# A nanobody against the helices and loop of an ABM domain-containing protein

The nanobody covered a largely helical surface of its target, an ABM domain-containing protein. Two arginines lay among aromatic and small side chains there, beside a mostly nonpolar loop.

Target sequence: MITEIATLRIDSAKSAEFEAAVAAAATYFKADAGCHGMSLEKVIEDPGVYNLRVLWETVEAHTVGFRGSDNFQQWRALAGPFFIEPPKVVHCETVGNYF

Starting nanobody: EVQLAESGGGLVEPGGSLRLSCAASGRISDYDQLGWGRQAPGKQRELVATILDNGITAYVDSVKGRFTISRDNAKNTVYLQMNSLKPEDTAVYYCNADSFFLPKSEGESWGQGTQVTVSS

Computed backbone of the complex, before any changes:
């Protein structure tokens, strides 16, 4: 299990519409066999910035499996129009669960 | 929109190696993801290897440990080193570039393909 963290920047005036679009897109992540969780965090210190957190079995489940699928294209069609700059993506492994 | 041209395909015996090259008409550093896909006879095209703009590579299980994707930004070229080739690797191989910031029709590009045939 690894965590994708995608930092997304949008026009903060469209936050409600963006959040609705992400919620509508959740079904496409849930339908992917390699995906085990998805959440959206709004950055308090910088309105218009969000972190999308997605649990993947592996990096290739994300970058080859999901990104090569029709489900990804549906996500892109819903959320992509809101982005005002390219998303920043990293993949993380858990080194500890402390409480 | 970038144009992609693959080369290096051919006929090779099982266990052999090939190196595919993909020449791009524009800067490959402008794309979020570069990759190689393949389409076997009667099957849909599938991505088999990816490299992100941050250098992270990923592979499907069927090629992991045998195929290596790389890039040379100065030459605007993407490579696929294919070792230990098997008959099931026979396919047309396509170079892929995608900028996910843009809609699919504008951000995704595929080349015309190069044939790889693994046969004794």
């Amino acid at each position: 299990m690894i965590t994708e963290i995608a930092t997304l920047r949008i026009d903060s005036a469209k936050s409600a519409e963006f959040e609705a679009a992400v919620a509508a897109a959740a079904t496409y992540f849930k339908a992917d066999a390699g995906c085990h969780g998805m959440s959206l965090e709004k950055v308090i210190e910088d309105p218009g910035v969000y972190n999308l957190r997605v649990l993947w079995e592996t990096v290739e489940a994300h970058t080859v499996g999901f990104r090569g699928s029709d489900n990804f294209q549906q996500w892109r069609a819903l959320a992509g129009p809101f982005f005002i700059e390219p998303p920043k993506v990293v993949h993380c492994e858990t080194v500890g669960n402390y409480f | 929109e970038v144009q992609l041209a693959e080369s290096g395909g051919g006929l090779v015996e099982p266990g052999g190696s090939l190196r595919l090259s993909c020449a791009a008409s524009g800067r490959i550093s402008d794309y979020d993801q570069l990759g190689w896909g393949r389409q076997a006879p009667g099957k849909q095209r599938e991505l088999v290897a990816t490299i992100l703009d941050n250098g992270i590579t990923a592979y499907v299980d069927s090629v992991k440990g045998r195929f290596t994707i790389s890039r040379d930004n100065a030459k605007n070229t993407v490579y696929l080193q294919m070792n230990s080739l098997k008959p099931e690797d026979t396919a047309v191989y396509y170079c892929n570039a995608d900028s996910f910031f843009l809609p699919k029709s504008e951000g995704e590009s595929w080349g015309q393909g190069t044939q790889v045939t693994v046969s004794s």

All structures and effects on binding described here were computed, not measured. Residues are numbered sequentially along each chain, not by an antibody scheme, and every change was made in the binder.

## CDR1 and CDR3 at the target's arginines

The first design combined Q33L in CDR1 with G107L in CDR3. Gln33 had hydrogen-bonded to the target's Thr63 backbone and to Arg67, which it also lay against, while Gly107 had grazed target Arg76. The pair ranked higher and was kept. Leu33 rested on Arg67, Leu107 met Arg76 through packing and a backbone hydrogen bond, and binder Phe100 gained contact with target Trp75. Binder Leu102 lost its bond to Arg76. The leucines may have suited the nonpolar stems of the arginines.

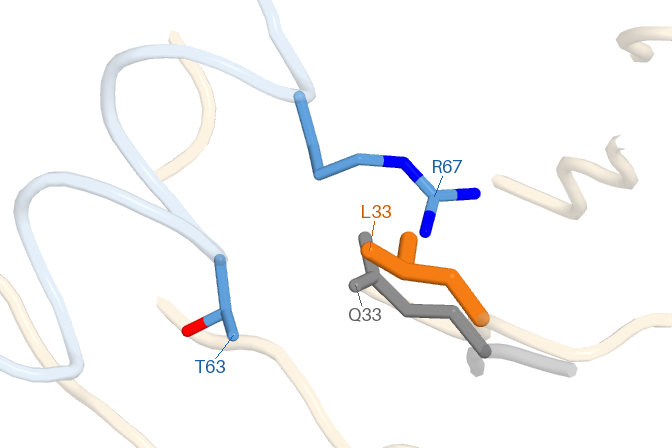
Q33L is shown with the old side chain in gray, the new one in orange, and target Thr63 and Arg67 in blue. Dashes in these pictures mark polar contacts in a single prediction; the description keeps to bonds found in a majority of the models.

L33D put a carboxylate in place of the leucine lying on target Arg67. It came out far behind in the prediction, with no reliable binding pose. An opposite charge was apparently not enough: the short aspartate may have shed water without pairing well with the arginine.

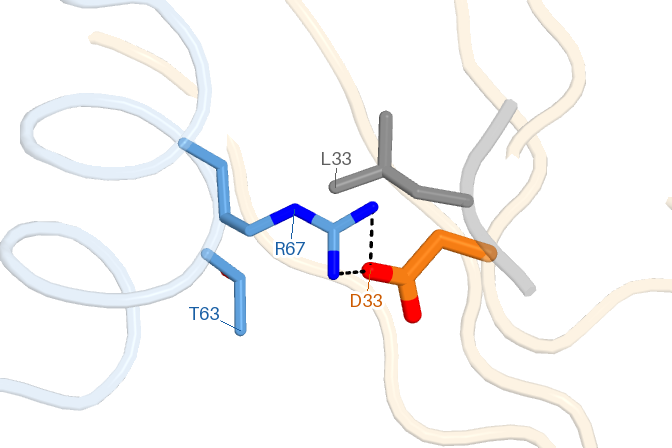
L33D is shown beside target Thr63 and Arg67.

L33Q returned the same leucine, against target Arg67, to glutamine while retaining binder Leu107. This design ranked lower, so Leu33 stayed. Gln33 regained its bond to the target's Thr63 backbone and touched Thr63 and Arg67. The comparison isolated a benefit of leucine, suggesting that nonpolar packing was worth more here than the hydrogen bond.

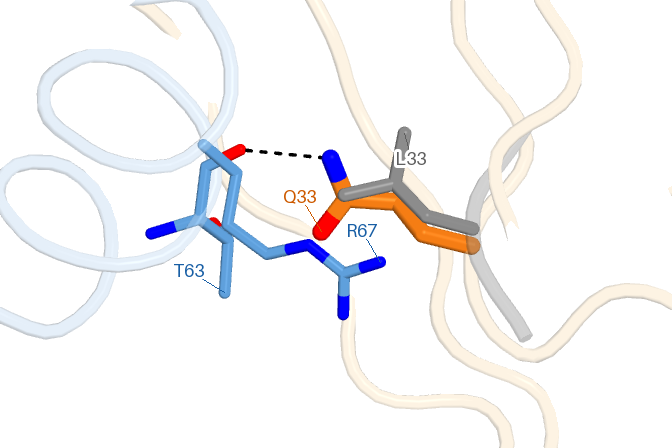
L33Q is shown with target Thr63 and Arg67.

D98Y and L107F placed two rings in CDR3. Asp98 had formed salt bridges with target Arg67 and Arg76, and Leu107 had lain along Arg76. The changes were predicted to be severely damaging, and no dependable pose emerged. Lost charge pairing, crowding or both could have been responsible.

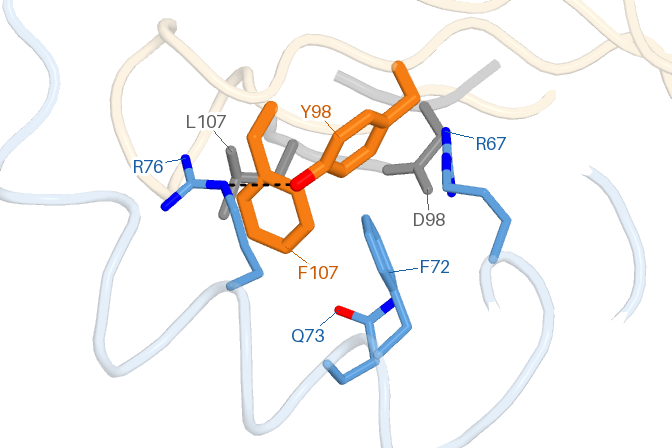
D98Y and L107F are shown among target Arg67, Phe72, Gln73 and Arg76.

## CDR2 and its neighbors across the helical face

L52Q and F100Y altered a CDR2 leucine touching target Thr63 and a CDR3 phenylalanine nestled among target Phe72, Trp75, Arg76, Gly80, Phe83 and Pro87. The design came out behind the best design so far. Tyr100 reached target Arg67 but left Arg76 and Gly80, and Gln52 only brushed Thr63 and His91. Binder Thr50 and Asn54 lost hydrogen bonds to target Thr63 and Val89, respectively, so either change may have shifted CDR2.

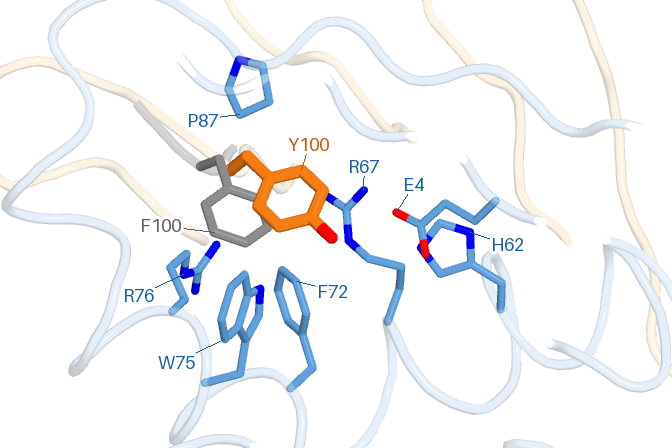
F100Y is shown with target residues including Arg67, Phe72, Trp75 and Pro87.

I56W, Y59F, D98G and F101G were tried together. Ile56 had skimmed target Val59, and Tyr59 target Glu60 and Val64. Asp98 had paired with both arginines, and Phe101 had covered the target loop from Phe83 to Pro86. The design ranked far lower and could not be placed with confidence. The glycines removed two interacting side chains and probably loosened CDR3, although no change was isolated.

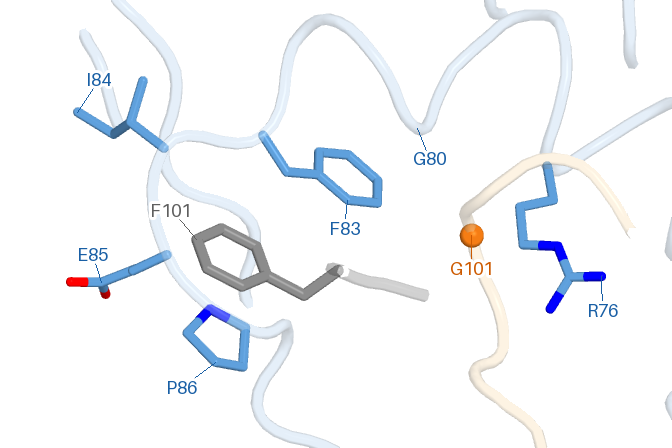
F101G, laid onto the earlier design's pose, is shown near target Phe83, Ile84, Glu85 and Pro86.

Another design joined L33K, T50H, I56E and F100M. Leu33 had touched target Arg67, Thr50 had bonded to target Thr63 and contacted Val64, Ile56 had skimmed target Val59, and Phe100 had occupied the aromatic patch. The set was predicted to destabilize the complex greatly, leaving its geometry uncertain. Repulsion between Lys33 and Arg67 was one plausible cause, and crowding by His50 another.

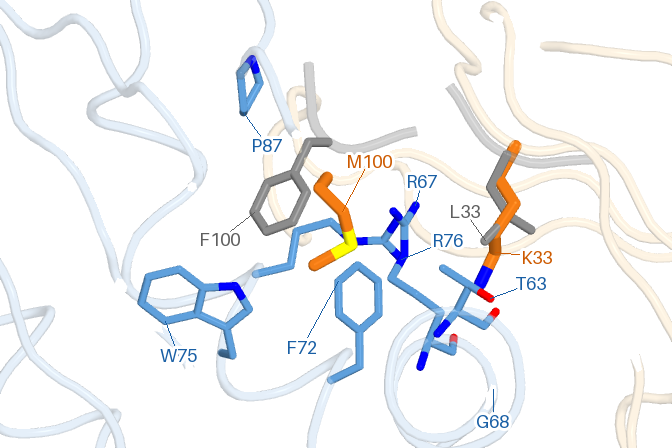
F100M and L33K, laid onto the earlier design's pose, are shown near target Arg67, Phe72 and Trp75.

T50Y and F101M replaced the threonine against target Thr63 and Val64 and the phenylalanine on the target loop. This pair fell far behind in the prediction, without a convincing pose. Tyrosine may have been too large to fit against the helix, or methionine a poor substitute for a flat ring.

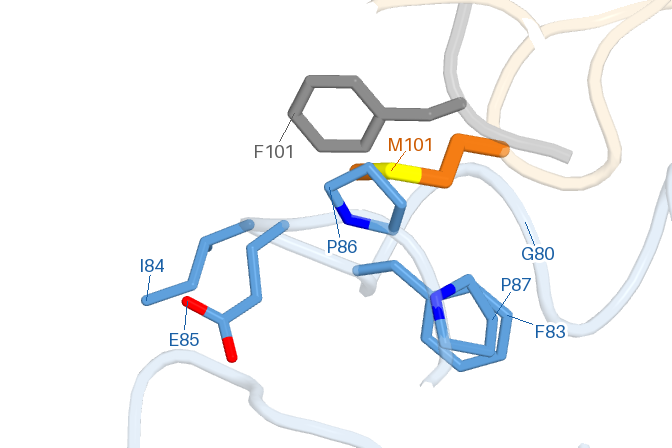
F101M is shown beside target Gly80 and the loop from Phe83 to Pro87.

D53S and A58N in CDR2 came with S105D and E108Q in CDR3. Ala58 had rested on target Glu60, Glu108 had lightly touched target Gln73 and Arg76, and the other two had no lasting contact. The design ranked much lower, and its pose was unresolved. The sparse original contacts did not explain so large a loss.

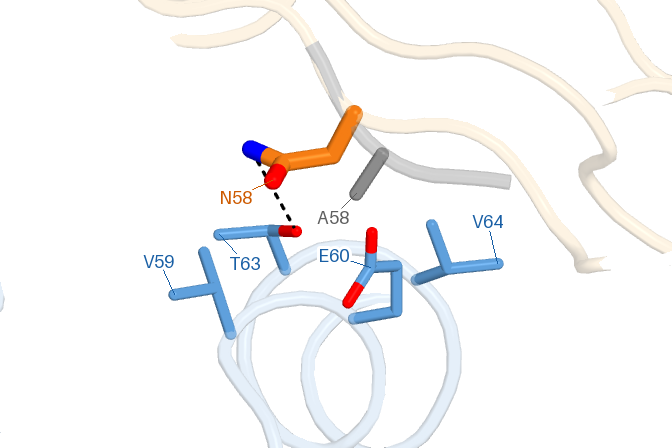
A58N is shown with target Val59, Glu60, Thr63 and Val64.

## Around target Arg67, the aromatic patch and the loop

D32I and L33R changed two CDR1 partners of target Arg67: Asp32 had formed a salt bridge with it, and Leu33 had leaned on it. The pair was predicted to be highly damaging and gave no trustworthy pose. Removing a negative charge and adding a positive one probably turned attraction to Arg67 into repulsion.

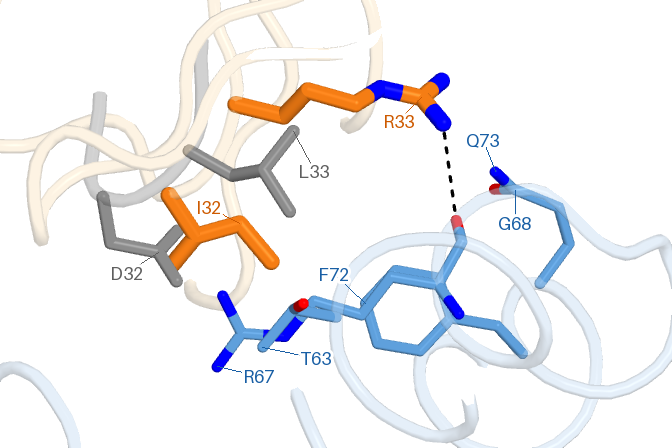
L33R and D32I are shown near target Thr63, Arg67, Gly68 and Phe72.

F100E was made on the best design so far, which still carried only Q33L and G107L. Phe100 had spread across the patch around target Phe72, Trp75 and Phe83. The change was predicted to be advantageous and was carried forward. Glu100 still touched target Phe72 and Pro87 and added a hydrogen bond to Trp75. Its carboxylate likely suited the indole NH and the positively charged surroundings, which could have outweighed the lost packing.

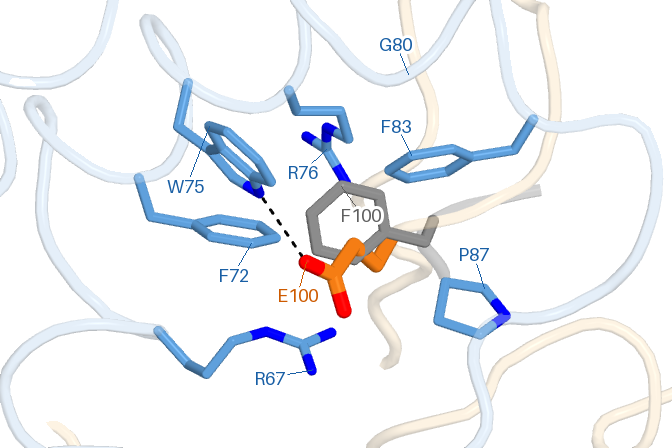
F100E is shown among target Arg67, Phe72, Trp75, Arg76 and Pro87.

F101N exchanged the ring that now lay on target Phe83 and Pro86 for a small amide. It ranked lower and was dropped. Asn101 touched the same residues, but a polar side chain probably gained less from covering their nonpolar surfaces.

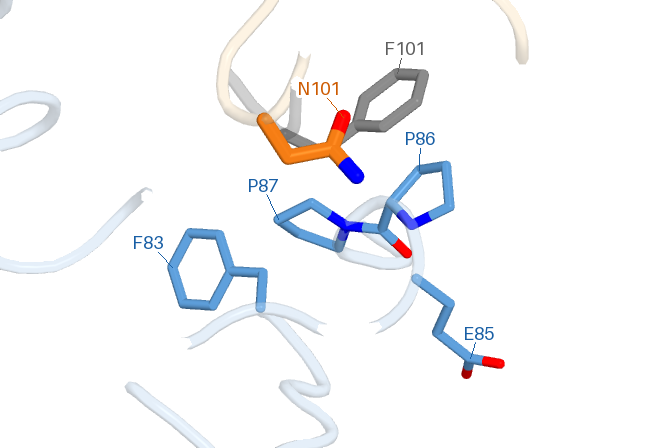
F101N is shown against target Phe83, Glu85, Pro86 and Pro87.

D32W and T50W put tryptophans where Asp32 had paired with target Arg67 and Thr50 had met target Thr63 and Val64. The design came out far behind in the prediction, with no well-defined arrangement of the chains. Both changes added bulk in place of a polar contact, and either might have disrupted the fit.

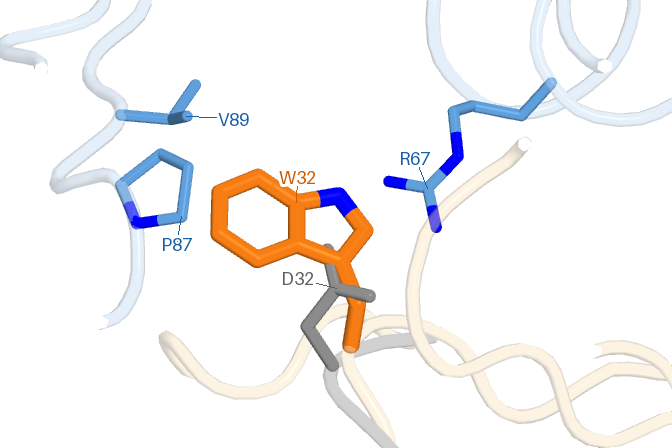
D32W, laid onto the earlier design's pose, is shown with target Arg67, Pro87 and Val89.

S99D and F101H flanked binder Glu100. Ser99 had bonded through its backbone to target Arg76, and Phe101 had covered target Phe83 and Pro86. The changes were predicted to destabilize the complex and were not kept. Asp99 preserved the backbone bond, but His101 traded Phe83 for target Glu85, and binder Leu107 no longer lay against Arg76. Poorer nonpolar packing was a likely reason.

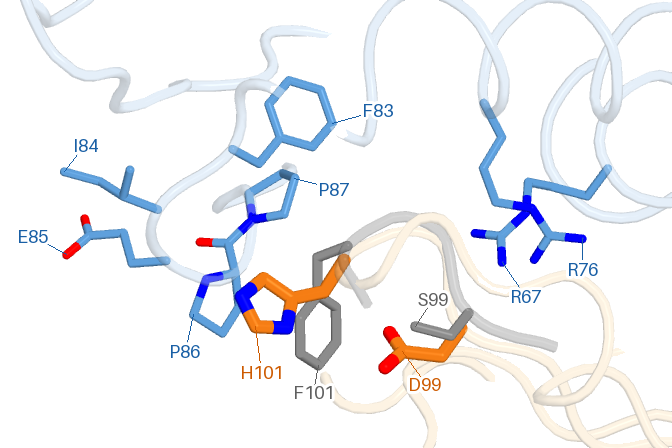
F101H and S99D are shown near target Arg76, Phe83, Glu85 and Pro86.

## The rim of the interface

I56R and A58Y in CDR2 were combined with E106A and E108Q in CDR3. Ile56 had grazed target Val59, Ala58 had touched target Glu60, Glu106 had no stable contact, and Glu108 had brushed target Gln73 and Arg76. The design came out ahead in the prediction and became the best design so far.

Tyr58 spread over target Val59, Glu60 and Thr63, and Gln108 settled against Gln73, while Arg56 and Ala106 found no regular partner. Binder Val60 reached target Val64, and binder Asp98 bonded to Gln73. In CDR2, Thr50 moved its hydrogen bond to the Thr63 backbone, and Leu52 and Asn54 lost their holds on target Thr63 and Val89. Broader coverage by tyrosine may have helped, but the gain could not be assigned to one change.

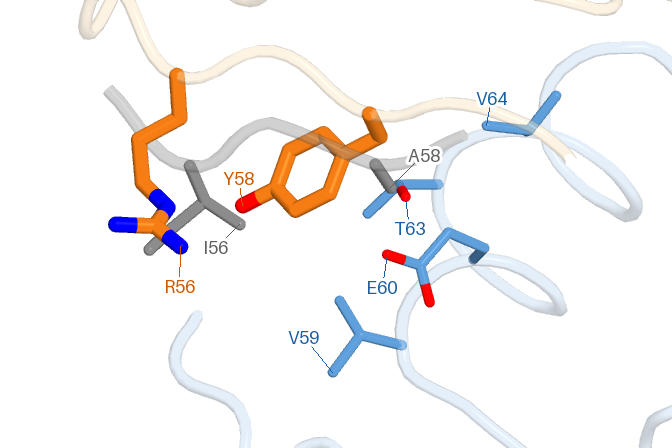
A58Y and I56R are shown beside target Val59, Glu60, Thr63 and Val64.

S29E and Y31F altered two CDR1 residues that had no persistent contact with the target. The design ranked higher, and both changes were kept. Neither Glu29 nor Phe31 engaged the target steadily, so the contacts left the gain unexplained.

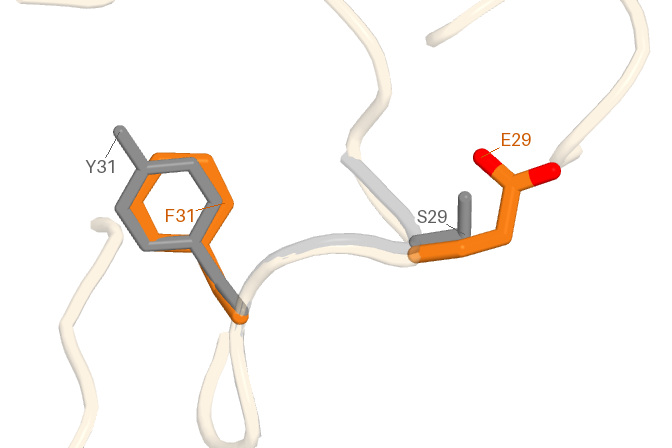
S29E and Y31F are shown with no target residue close enough to draw.

## The whole interface

That design was the best overall and ranked far higher than the start, with a confidently predicted interface. It carried S29E, Y31F, Q33L, I56R, A58Y, F100E, E106A, G107L and E108Q.

Final nanobody: EVQLAESGGGLVEPGGSLRLSCAASGRIEDFDLLGWGRQAPGKQRELVATILDNGRTYYVDSVKGRFTISRDNAKNTVYLQMNSLKPEDTAVYYCNADSEFLPKSALQSWGQGTQVTVSS

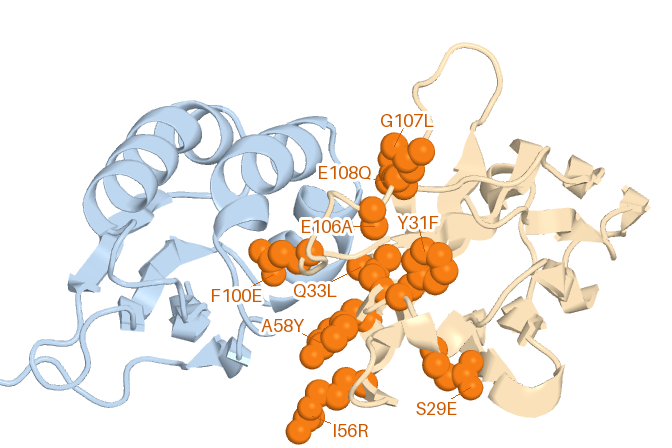
The final complex is shown with the target in pale blue, the binder in pale orange, and side chains differing from the start as orange spheres.

The predictions favored meeting the target's arginines with both charge and nonpolar packing: binder Asp32 and Leu33 at Arg67, and binder Asp98 and the Ser99 backbone at Arg76. They preferred glutamate at binder position 100, accepting a hydrogen bond from target Trp75, and a nonpolar ring at 101, covering target Phe83 and Pro86. Along the target helix from Val59 to Val64, the favored binder had a small Thr50, a broad Tyr58 and a framework Lys64 paired with target Glu60.

Single changes argued against aspartate or glutamine at binder position 33 and asparagine at 101. Less directly, through combined changes, the predictions also disfavored a positive charge at 33, a bulky ring at 50, and the loss of Asp32 or Asp98.